# Mutations in an antibody Fv directed at the HP domain of actin-binding LIM protein 3

The target is the HP domain of human actin-binding LIM protein 3.

Target sequence: MREYKIYPYELLLVTTRGRNRLPKDVDRTRLERHLSQEEFYQVFGMTISEFDRLALWKRNELKKQARLF

Starting Fv: VH: QVQLVQSGAEVKKPGSSVKVSCKASGYTFTNYVISWVRQAPGQGLEYLGYIRPFILVANYNDKFKGRVTITADKSTSTAYMELSSLRSEDTAVYYCARLGGLGGDDDSFVWGQGTMVTVSS VL: DVVMTQSPLSLPVTLGQPASISCRSSQSLQSSNGNYSFYWFQQRPGQSPRRLIYKVSNRASGVPDRFSGSGSGTDFTLKISRVEAEDVGVYYCMQELRQLLTFGQGTKLEIK

The predicted pose of the binder on its target:
Amino acid sequence: MREYKIYPYELLLVTTRGRNRLPKDVDRTRLERHLSQEEFYQVFGMTISEFDRLALWKRNELKKQARLF
Amino acid sequence: QVQLVQSGAEVKKPGSSVKVSCKASGYTFTNYVISWVRQAPGQGLEYLGYIRPFILVANYNDKFKGRVTITADKSTSTAYMELSSLRSEDTAVYYCARLGGLGGDDDSFVWGQGTMVTVSS
Amino acid sequence: DVVMTQSPLSLPVTLGQPASISCRSSQSLQSSNGNYSFYWFQQRPGQSPRRLIYKVSNRASGVPDRFSGSGSGTDFTLKISRVEAEDVGVYYCMQELRQLLTFGQGTKLEIK
Repeated sequence: MREYKIYPYELLLVTTRGRNRLPKDVDRTRLERHLSQEEFYQVFGMTISEFDRLALWKRNELKKQARLF
Repeated sequence: QVQLVQSGAEVKKPGSSVKVSCKASGYTFTNYVISWVRQAPGQGLEYLGYIRPFILVANYNDKFKGRVTITADKSTSTAYMELSSLRSEDTAVYYCARLGGLGGDDDSFVWGQGTMVTVSS
Repeated sequence: DVVMTQSPLSLPVTLGQPASISCRSSQSLQSSNGNYSFYWFQQRPGQSPRRLIYKVSNRASGVPDRFSGSGSGTDFTLKISRVEAEDVGVYYCMQELRQLLTFGQGTKLEIK
């Protein structure tokens, strides 16, 4: 089972200056997994389980809106 | 005490826009969604959309998409709803409401006092 | 999307008698955590709506025990065991799913 170190949302944002400001130990394809359960819900309005049941295109749309893509 | 206080009543002409404010207090503004609902005279409740202040992203009822804009200002703990291209059928009381969050179940839903918007020529 | 249908839309009741309001959803309202984000609201004349019931059957603070909610799946019911004059108003069911709100049409309760 993959373990994800938890970071505050503000440290996981993908900015116009690119992704070189992200913590070095994040999975850049799964930035949302580095959110606490509480912040995940605040960001997406759903649990991780609910999010994972969405189609890939919808998950990616939500991640882009949250600047985690 | 959780409280949502809305801006005052407005009278507008058809084709104009209205922007209603909703100032939140008594809780951490960014932890909860703010929804907007309206009620035409003698009619039921109609959902407009919501904003997630934590990320400043809004979602809209498709019926109103293109005419409604929902925003928030974290520094003043205030949400806004703007409705453009007003028509007479937009005459209604507009409510903001706070949805429940992760903080507990029995304080989860709070209504603002409502803002009457009248659209008439 | 989800449609919430209330019946009856008009409910004249004699004081002291029971009242029952039905709400049916077009889809199951159960969330992934097994709970229902299903509410009943009361709107007295000239007032904002107030929460009566949350999570199908839990009374909100300050709501008399003559109000009760029940249901599961797609069918939900609000009951008032003995209607009092202060119960006049419009009653709405509402569902919240992934932050989207859907309301029933409302049931106007009035005293005969």

Structures and outcomes are computed rather than measured, with each effect drawn from a comparison of modelled interfaces.

## The heavy loops around target Y41, Q42 and V43

Step 1 combines heavy N31Q/R52Y with light S31K (each chain is numbered sequentially), and predicted binding is much weaker. In the starting design, heavy N31 hydrogen-bonds to target Q42 and heavy R52 to its backbone, while light S31 has no stable contact. The mutant cannot be placed reliably, perhaps because both hydrogen-bonding residues change together. The starting design remains the incumbent.

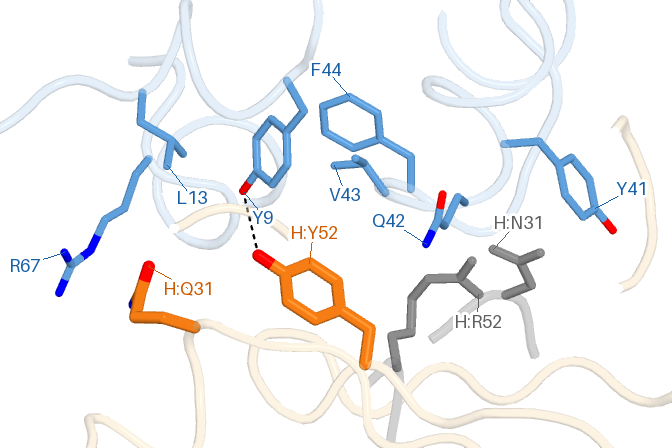
Heavy R52Y and N31Q near target Y41, Q42 and V43, with old side chains in gray, new ones in orange and target residues in blue. These views use one predicted model apiece and draw its polar contacts as dashes; the text follows the consensus of the predictions, so the two can differ.

Step 2, heavy F54H with light E96R/Q99A, is expected to hurt and is discarded. Heavy F54 lies against target Y9, E39, Q42 and V43, light Q99 grazes target Y41 and G45, and light E96 has no regular partner. The new binding mode is uncertain, but histidine may be too polar for this partly hydrophobic patch.

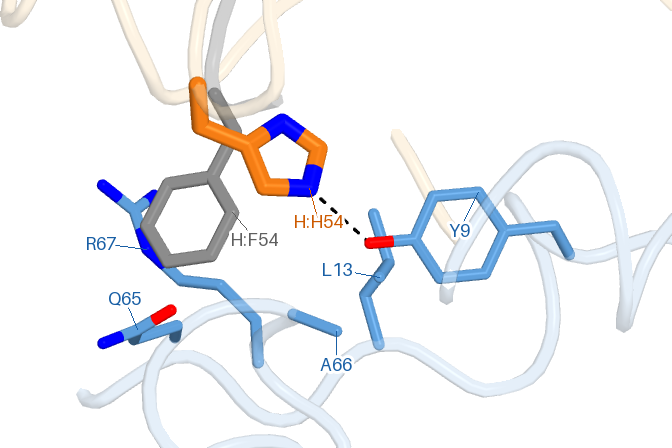
Heavy F54H with target Y9, Q65 and A66, the old binder superposed on the new pose.

In step 3, heavy L102I/D105K with light Q99G is predicted to be slightly helpful. Heavy L102 rests on target Y41, whereas the β-branched isoleucine only brushes target E38, Y41 and Q42. Heavy 105 has no lasting contact in either form, and light G99 gives up the glutamine's marginal ones. These contacts do not explain the gain. All three mutations enter the incumbent.

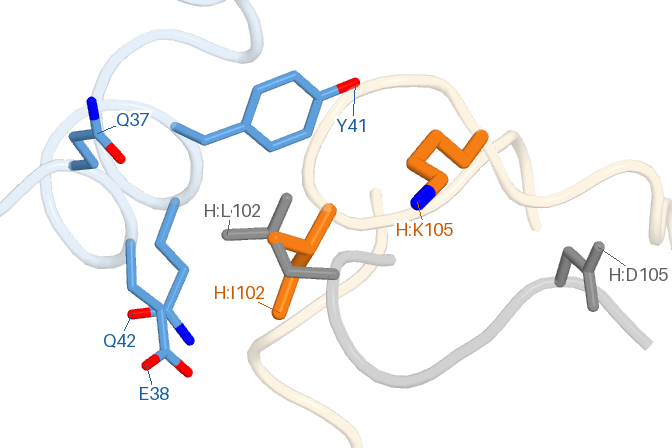
Heavy L102I and D105K with target Q37, E38, Y41 and Q42.

Step 4 introduces heavy T30M/R52L and light S32V, which greatly reduce predicted binding and are dropped. In the incumbent, heavy R52 leans on target V43, heavy T30 skims target Q42 and light S32 just reaches target R53. No dependable arrangement emerges for the mutant. Each mutation removes a polar group, which may suit these largely polar surroundings poorly.

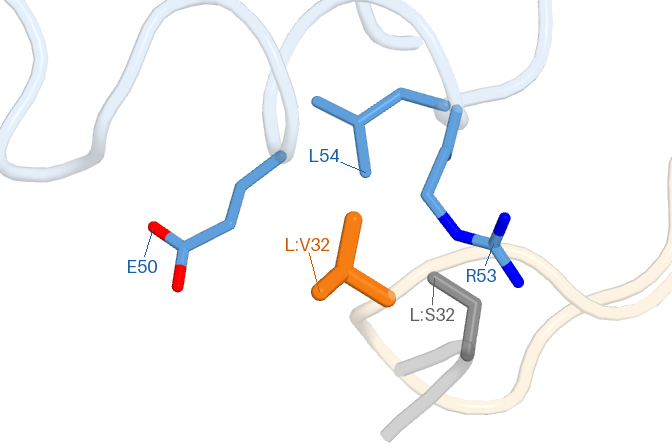
Light S32V with target E50, R53 and L54.

Heavy F54I/I55E/I102W, step 5, is predicted to be very harmful and is not kept. Beforehand, heavy F54 and I55 share target Y9 and V43, heavy I55 also meets target A66, and heavy I102 loosely borders target Y41. The new contacts cannot be assigned. A carboxylate facing nonpolar side chains is a plausible cost, as is the bulk of tryptophan.

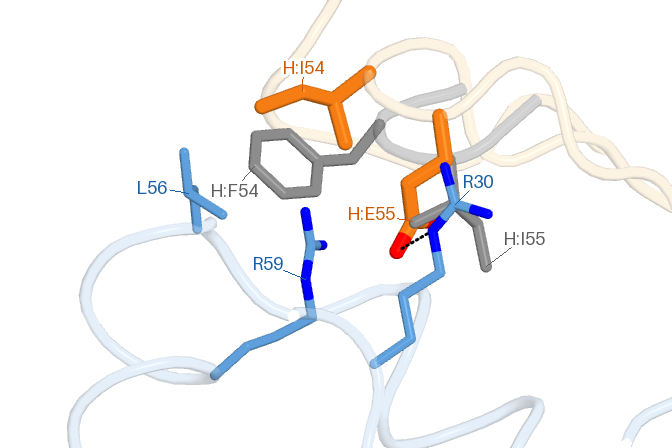
Heavy F54I and I55E with target R30, L56 and R59, the old binder overlaid on the new pose.

With heavy R52Q/I102Y in step 6, predicted binding is far weaker, and the incumbent stands. The pair replaces the arginine lying on target V43 and enlarges the residue beside target E38, Y41 and Q42. Without a trustworthy model of the complex, either change could be responsible.

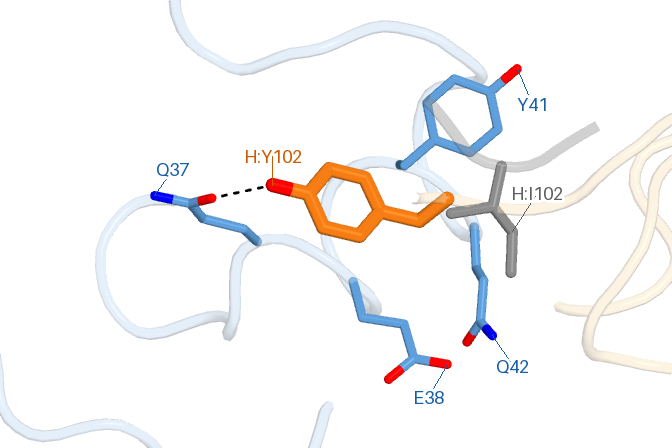
Heavy I102Y with target Q37, E38, Y41 and Q42.

Step 7, heavy I102L/G103S, leaves predicted binding essentially unchanged. Leucine sits more snugly than isoleucine against target E38, Y41 and Q42, while heavy S103 loses the glycine's faint contact with target Y41. Elsewhere, the heavy I55 backbone gains a hydrogen bond to target R67, and light S32 settles against target R53. The added contacts bring no net benefit, and the pair is not adopted.

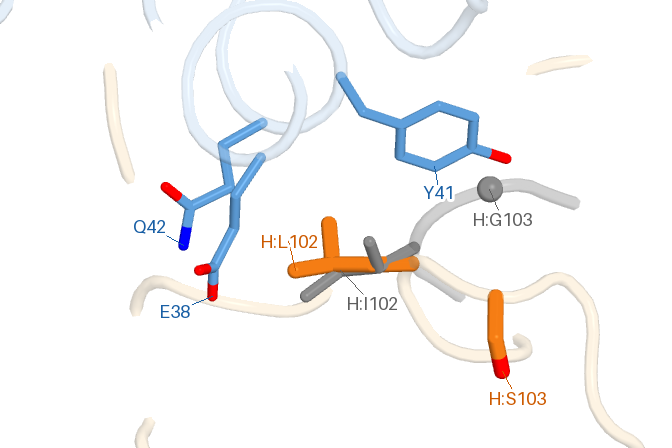
Heavy I102L and G103S with target E38, Y41 and Q42.

Step 8 pairs heavy G103S with light N33D and is expected to hurt, so neither is retained. Heavy G103 originally grazes target Y41, and light N33 has no consistent partner. The mutant's placement is unresolved, and these sparse contacts offer no explanation.

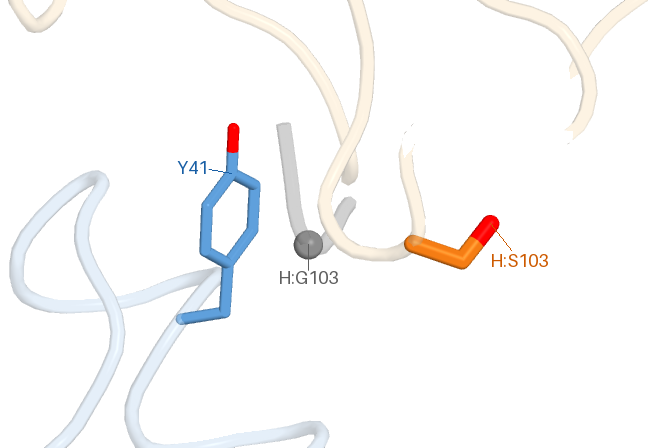
Heavy G103S with target Y41.

## CDR-H1 and CDR-H2 along target Y9, Q42 and Q65

In step 9, heavy N31S/Y32H improves predicted binding. The shorter serine keeps only a marginal contact with target Q42 in place of the asparagine's hydrogen bond, and heavy 32 has no steady partner before or after. Heavy V57 also loosens from target Q65. The contacts do not account for the improvement, though they suggest that this hydrogen bond is dispensable. Both mutations join the incumbent.

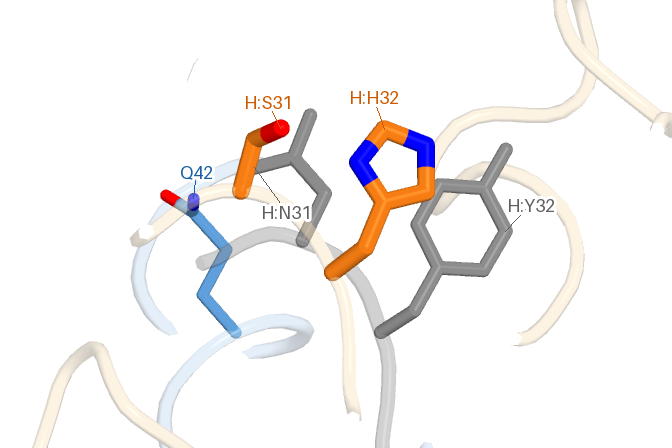
Heavy N31S and Y32H with target Q42.

Step 10, heavy F54Q/V57H, is expected to hurt considerably and is set aside. Polar side chains replace the ring covering target Y9, E39, Q42 and V43 and the valine near target Q65. The resulting orientation is unreliable, possibly because hydrophobic cover over target Y9 and V43 is lost.

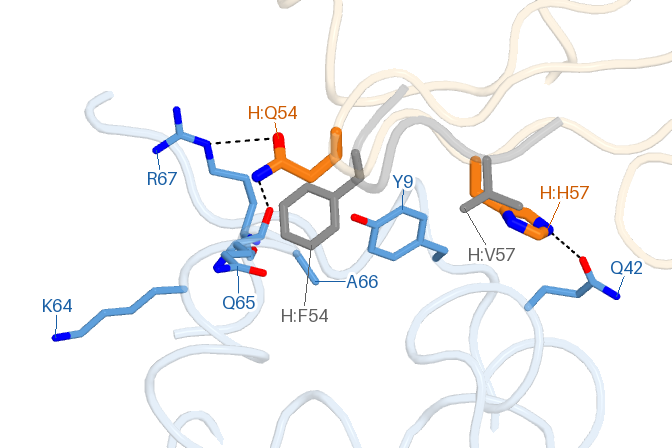
Heavy F54Q and V57H with target Y9, Q42 and Q65, the old binder superposed on the new pose.

Step 11 combines heavy F54I with light N33D, and predicted binding is stronger. Isoleucine retains the phenylalanine's partners, target Y9, E39, Q42 and V43, while light 33 still makes no stable contact. Hydrogen bonds return from heavy R52 to the target Q42 backbone and from light S32 to target E50. A smaller hydrophobe may let neighbouring residues seat better, although the aspartate could contribute electrostatically. Both mutations are carried forward, and their presence in steps 5 and 8, respectively, shows that a combination's outcome need not apply to each member.

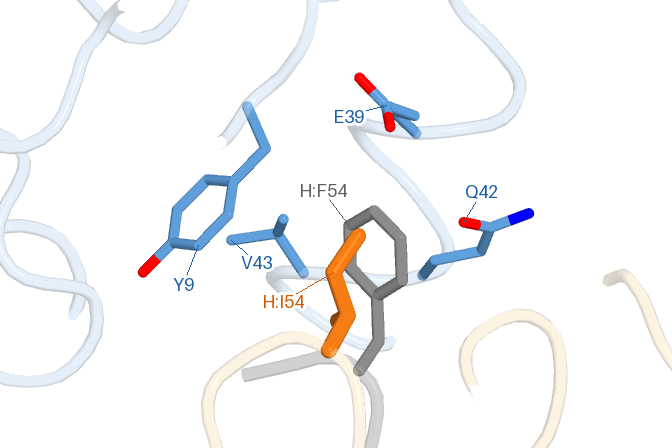
Heavy F54I with target Y9, E39, Q42 and V43.

Heavy I55V/I102L, step 12, is predicted to be harmful and is rejected. Valine still meets target Y9, V43 and A66 despite having one carbon fewer, and heavy 102 still skims target Y41. The visible losses are remote: light S32 no longer hydrogen-bonds to target R53, and light R98 leaves target M46. Conservative heavy-chain changes may therefore shift the whole Fv.

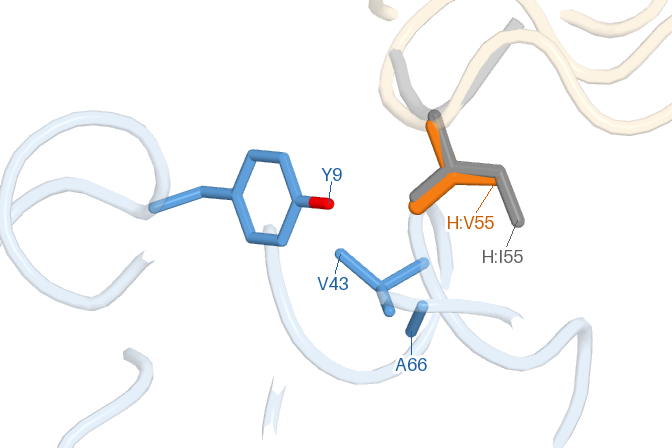
Heavy I55V with target Y9, V43 and A66.

## CDR-H2, CDR-H3 and the light-chain edge near target M46 and E50

In step 13, heavy V57L/I102Y with light R98M sharply reduces predicted binding. Tyrosine expands a faint contact with target Y41 into packing against target Q37, E38 and Y41, with a hydrogen bond to Q37. However, heavy L57 holds target Q65 more loosely than valine does, and light 98 moves from target M46 to G45. Light S32 gains packing against target E50 but loses its bond to target R53. The new contacts apparently fail to offset the losses, and the incumbent stays.

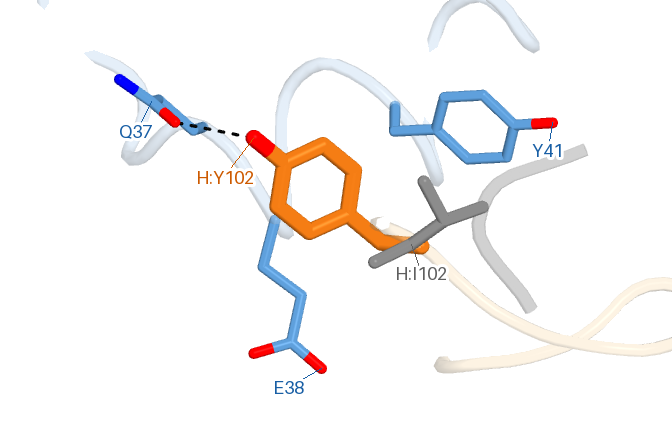
Heavy I102Y with target Q37, E38 and Y41.

Step 14, heavy R52E/I54H with light S32V, is predicted to be highly harmful and is discarded. The mutant has no well-defined placement. Glutamate cannot donate the hydrogen bond that heavy R52 gives to the target Q42 backbone, and histidine brings polarity to the site facing target Y9 and V43. Valine lacks the hydroxyl of light S32, which bonds to target E50 and R53. Any of these could matter.

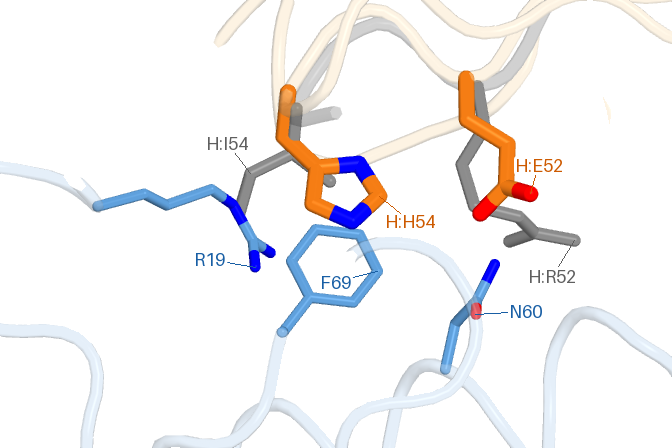
Heavy I54H and R52E with target R19, N60 and F69, the old binder overlaid on the new pose.

With heavy V33T/I102L in step 15, predicted binding is weaker, and the pair is dropped. Heavy 33 has no persistent contact either way, and leucine fits more closely on target Y41. Meanwhile, heavy R52 loses both its bond to the target Q42 backbone and its packing with target V43, and light S32 loses its bond to target E50. These losses probably outweigh the local gain.

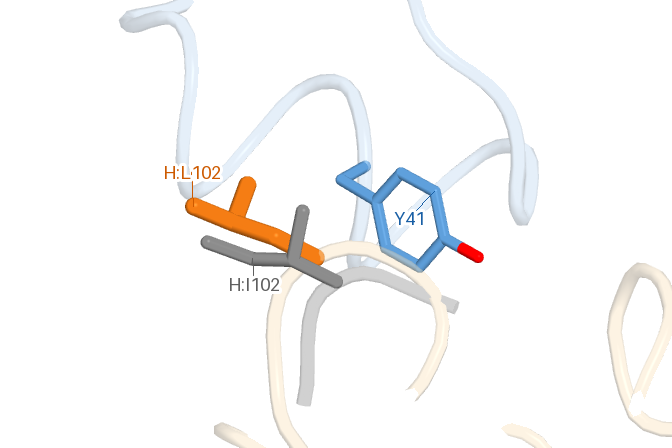
Heavy I102L with target Y41.

Step 16 joins the reversions heavy S31N/I54F to light L100R and is expected to hurt. Asparagine recovers its hydrogen bond to target Q42, phenylalanine covers the same residues as isoleucine, and light 100 remains without a steady partner. Heavy R52 again loses its hold on the target Q42 backbone and V43, and heavy I55 parts from target A66. Crowding by the larger ring is possible but not isolated here. The incumbent is unchanged.

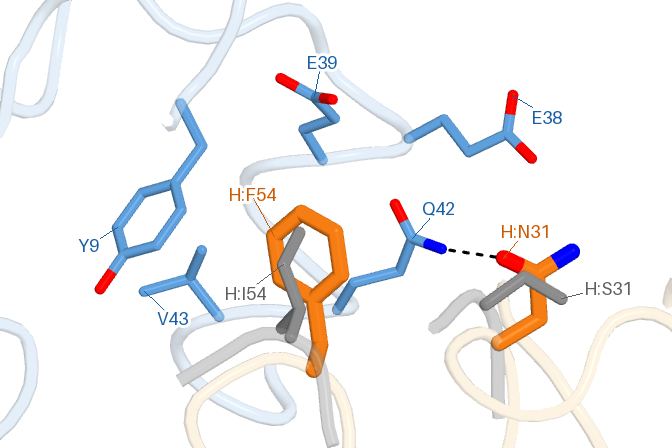
Heavy I54F and S31N with target Y9, E39, Q42 and V43.

In step 17, heavy V57I with light G99L makes predicted binding much weaker. Heavy 57 stays against target Q65, and light L99 adds packing with target Y41 and G45. The backbones of heavy S31 and light S32 gain hydrogen bonds to target Q42 and E50, respectively. However, heavy R52 switches its bond from the backbone of target Q42 to that of V43 and stops packing there, while light R98 loses target M46. The added bulk may displace the binder, and neither mutation is kept.

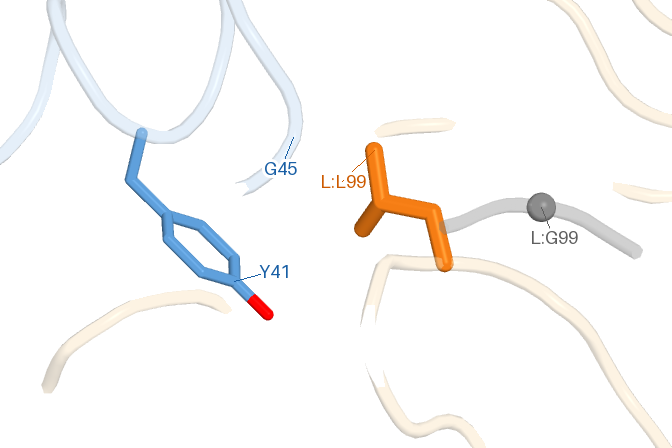
Light G99L with target Y41 and G45.

Step 18, heavy I54Y/V57T with light R98N, is expected to hurt substantially and is not adopted. Hydroxyl groups appear where aliphatic side chains meet target Y9, V43 and Q65, and asparagine may be too short to reach target M46 as arginine does. These explanations are tentative because the new geometry is uncertain.

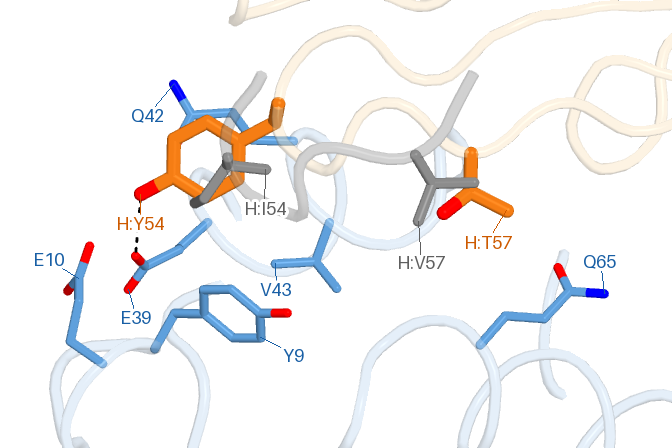
Heavy I54Y and V57T with target Y9, E39, Q42, V43 and Q65.

Step 19 brings together heavy I54N/I102W and light R98M, and predicted binding is greatly reduced. The mutations make the residue on target Y9 and V43 polar, enlarge the one beside target Y41 and remove the arginine on target M46. No reliable complex is available to separate their effects, and the incumbent is retained.

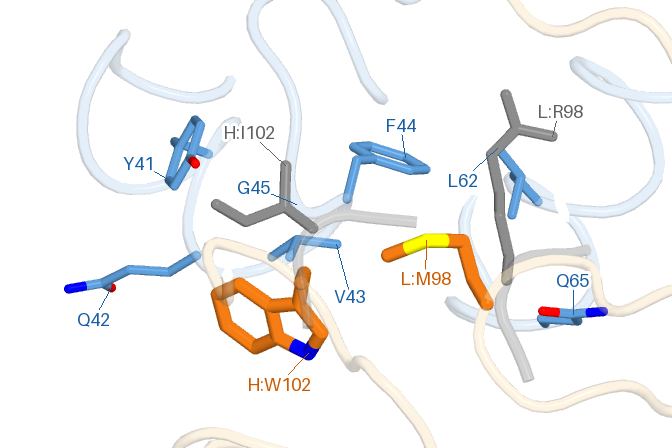
Heavy I102W and light R98M with target Y41, Q42 and G45, the old binder superposed on the new pose.

## The whole interface

The best design is the incumbent from step 11, carrying heavy N31S/Y32H/F54I/L102I/D105K and light N33D/Q99G. Its predicted binding is much stronger than that of the starting Fv, and its interface is modelled with moderate confidence.

Final Fv: VH: QVQLVQSGAEVKKPGSSVKVSCKASGYTFTSHVISWVRQAPGQGLEYLGYIRPIILVANYNDKFKGRVTITADKSTSTAYMELSSLRSEDTAVYYCARLGGIGGKDDSFVWGQGTMVTVSS VL: DVVMTQSPLSLPVTLGQPASISCRSSQSLQSSDGNYSFYWFQQRPGQSPRRLIYKVSNRASGVPDRFSGSGSGTDFTLKISRVEAEDVGVYYCMQELRGLLTFGQGTKLEIK

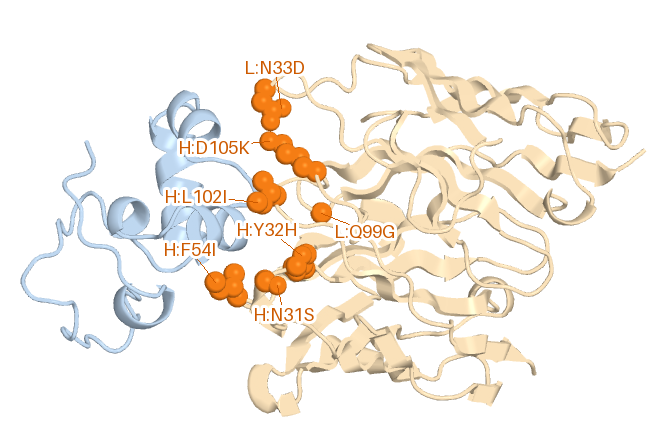
The whole final complex, with the target in pale blue, the binder in pale orange and side chains that differ from the start as orange spheres.

The predictions favor a CDR-H2 with aliphatic side chains: heavy I54 against target Y9, E39, Q42 and V43, heavy I55 against target Y9, V43 and A66, and heavy V57 against target Q65. Beside them, heavy R52 supplies a long hydrogen-bond donor that reaches the target Q42 backbone and lies along target Q42 and V43. At target Y41, they favor a modest isoleucine at heavy 102 next to heavy G103, whose backbone hydrogen-bonds to that tyrosine. On the light chain, the preferred residues are a small polar S32 bonding to target E50 and R53, a long R98 resting on target M46, and glycine at position 99.

The predictions disfavor replacing heavy R52, light S32 or light R98, putting polar side chains at heavy 54, 55 or 57, and adding large aromatics at heavy 102 or leucine at light 99. Extra local contacts are not expected to help when they come at the cost of established ones elsewhere. Because every step changes several residues, these preferences are inferred from combinations rather than from single mutations.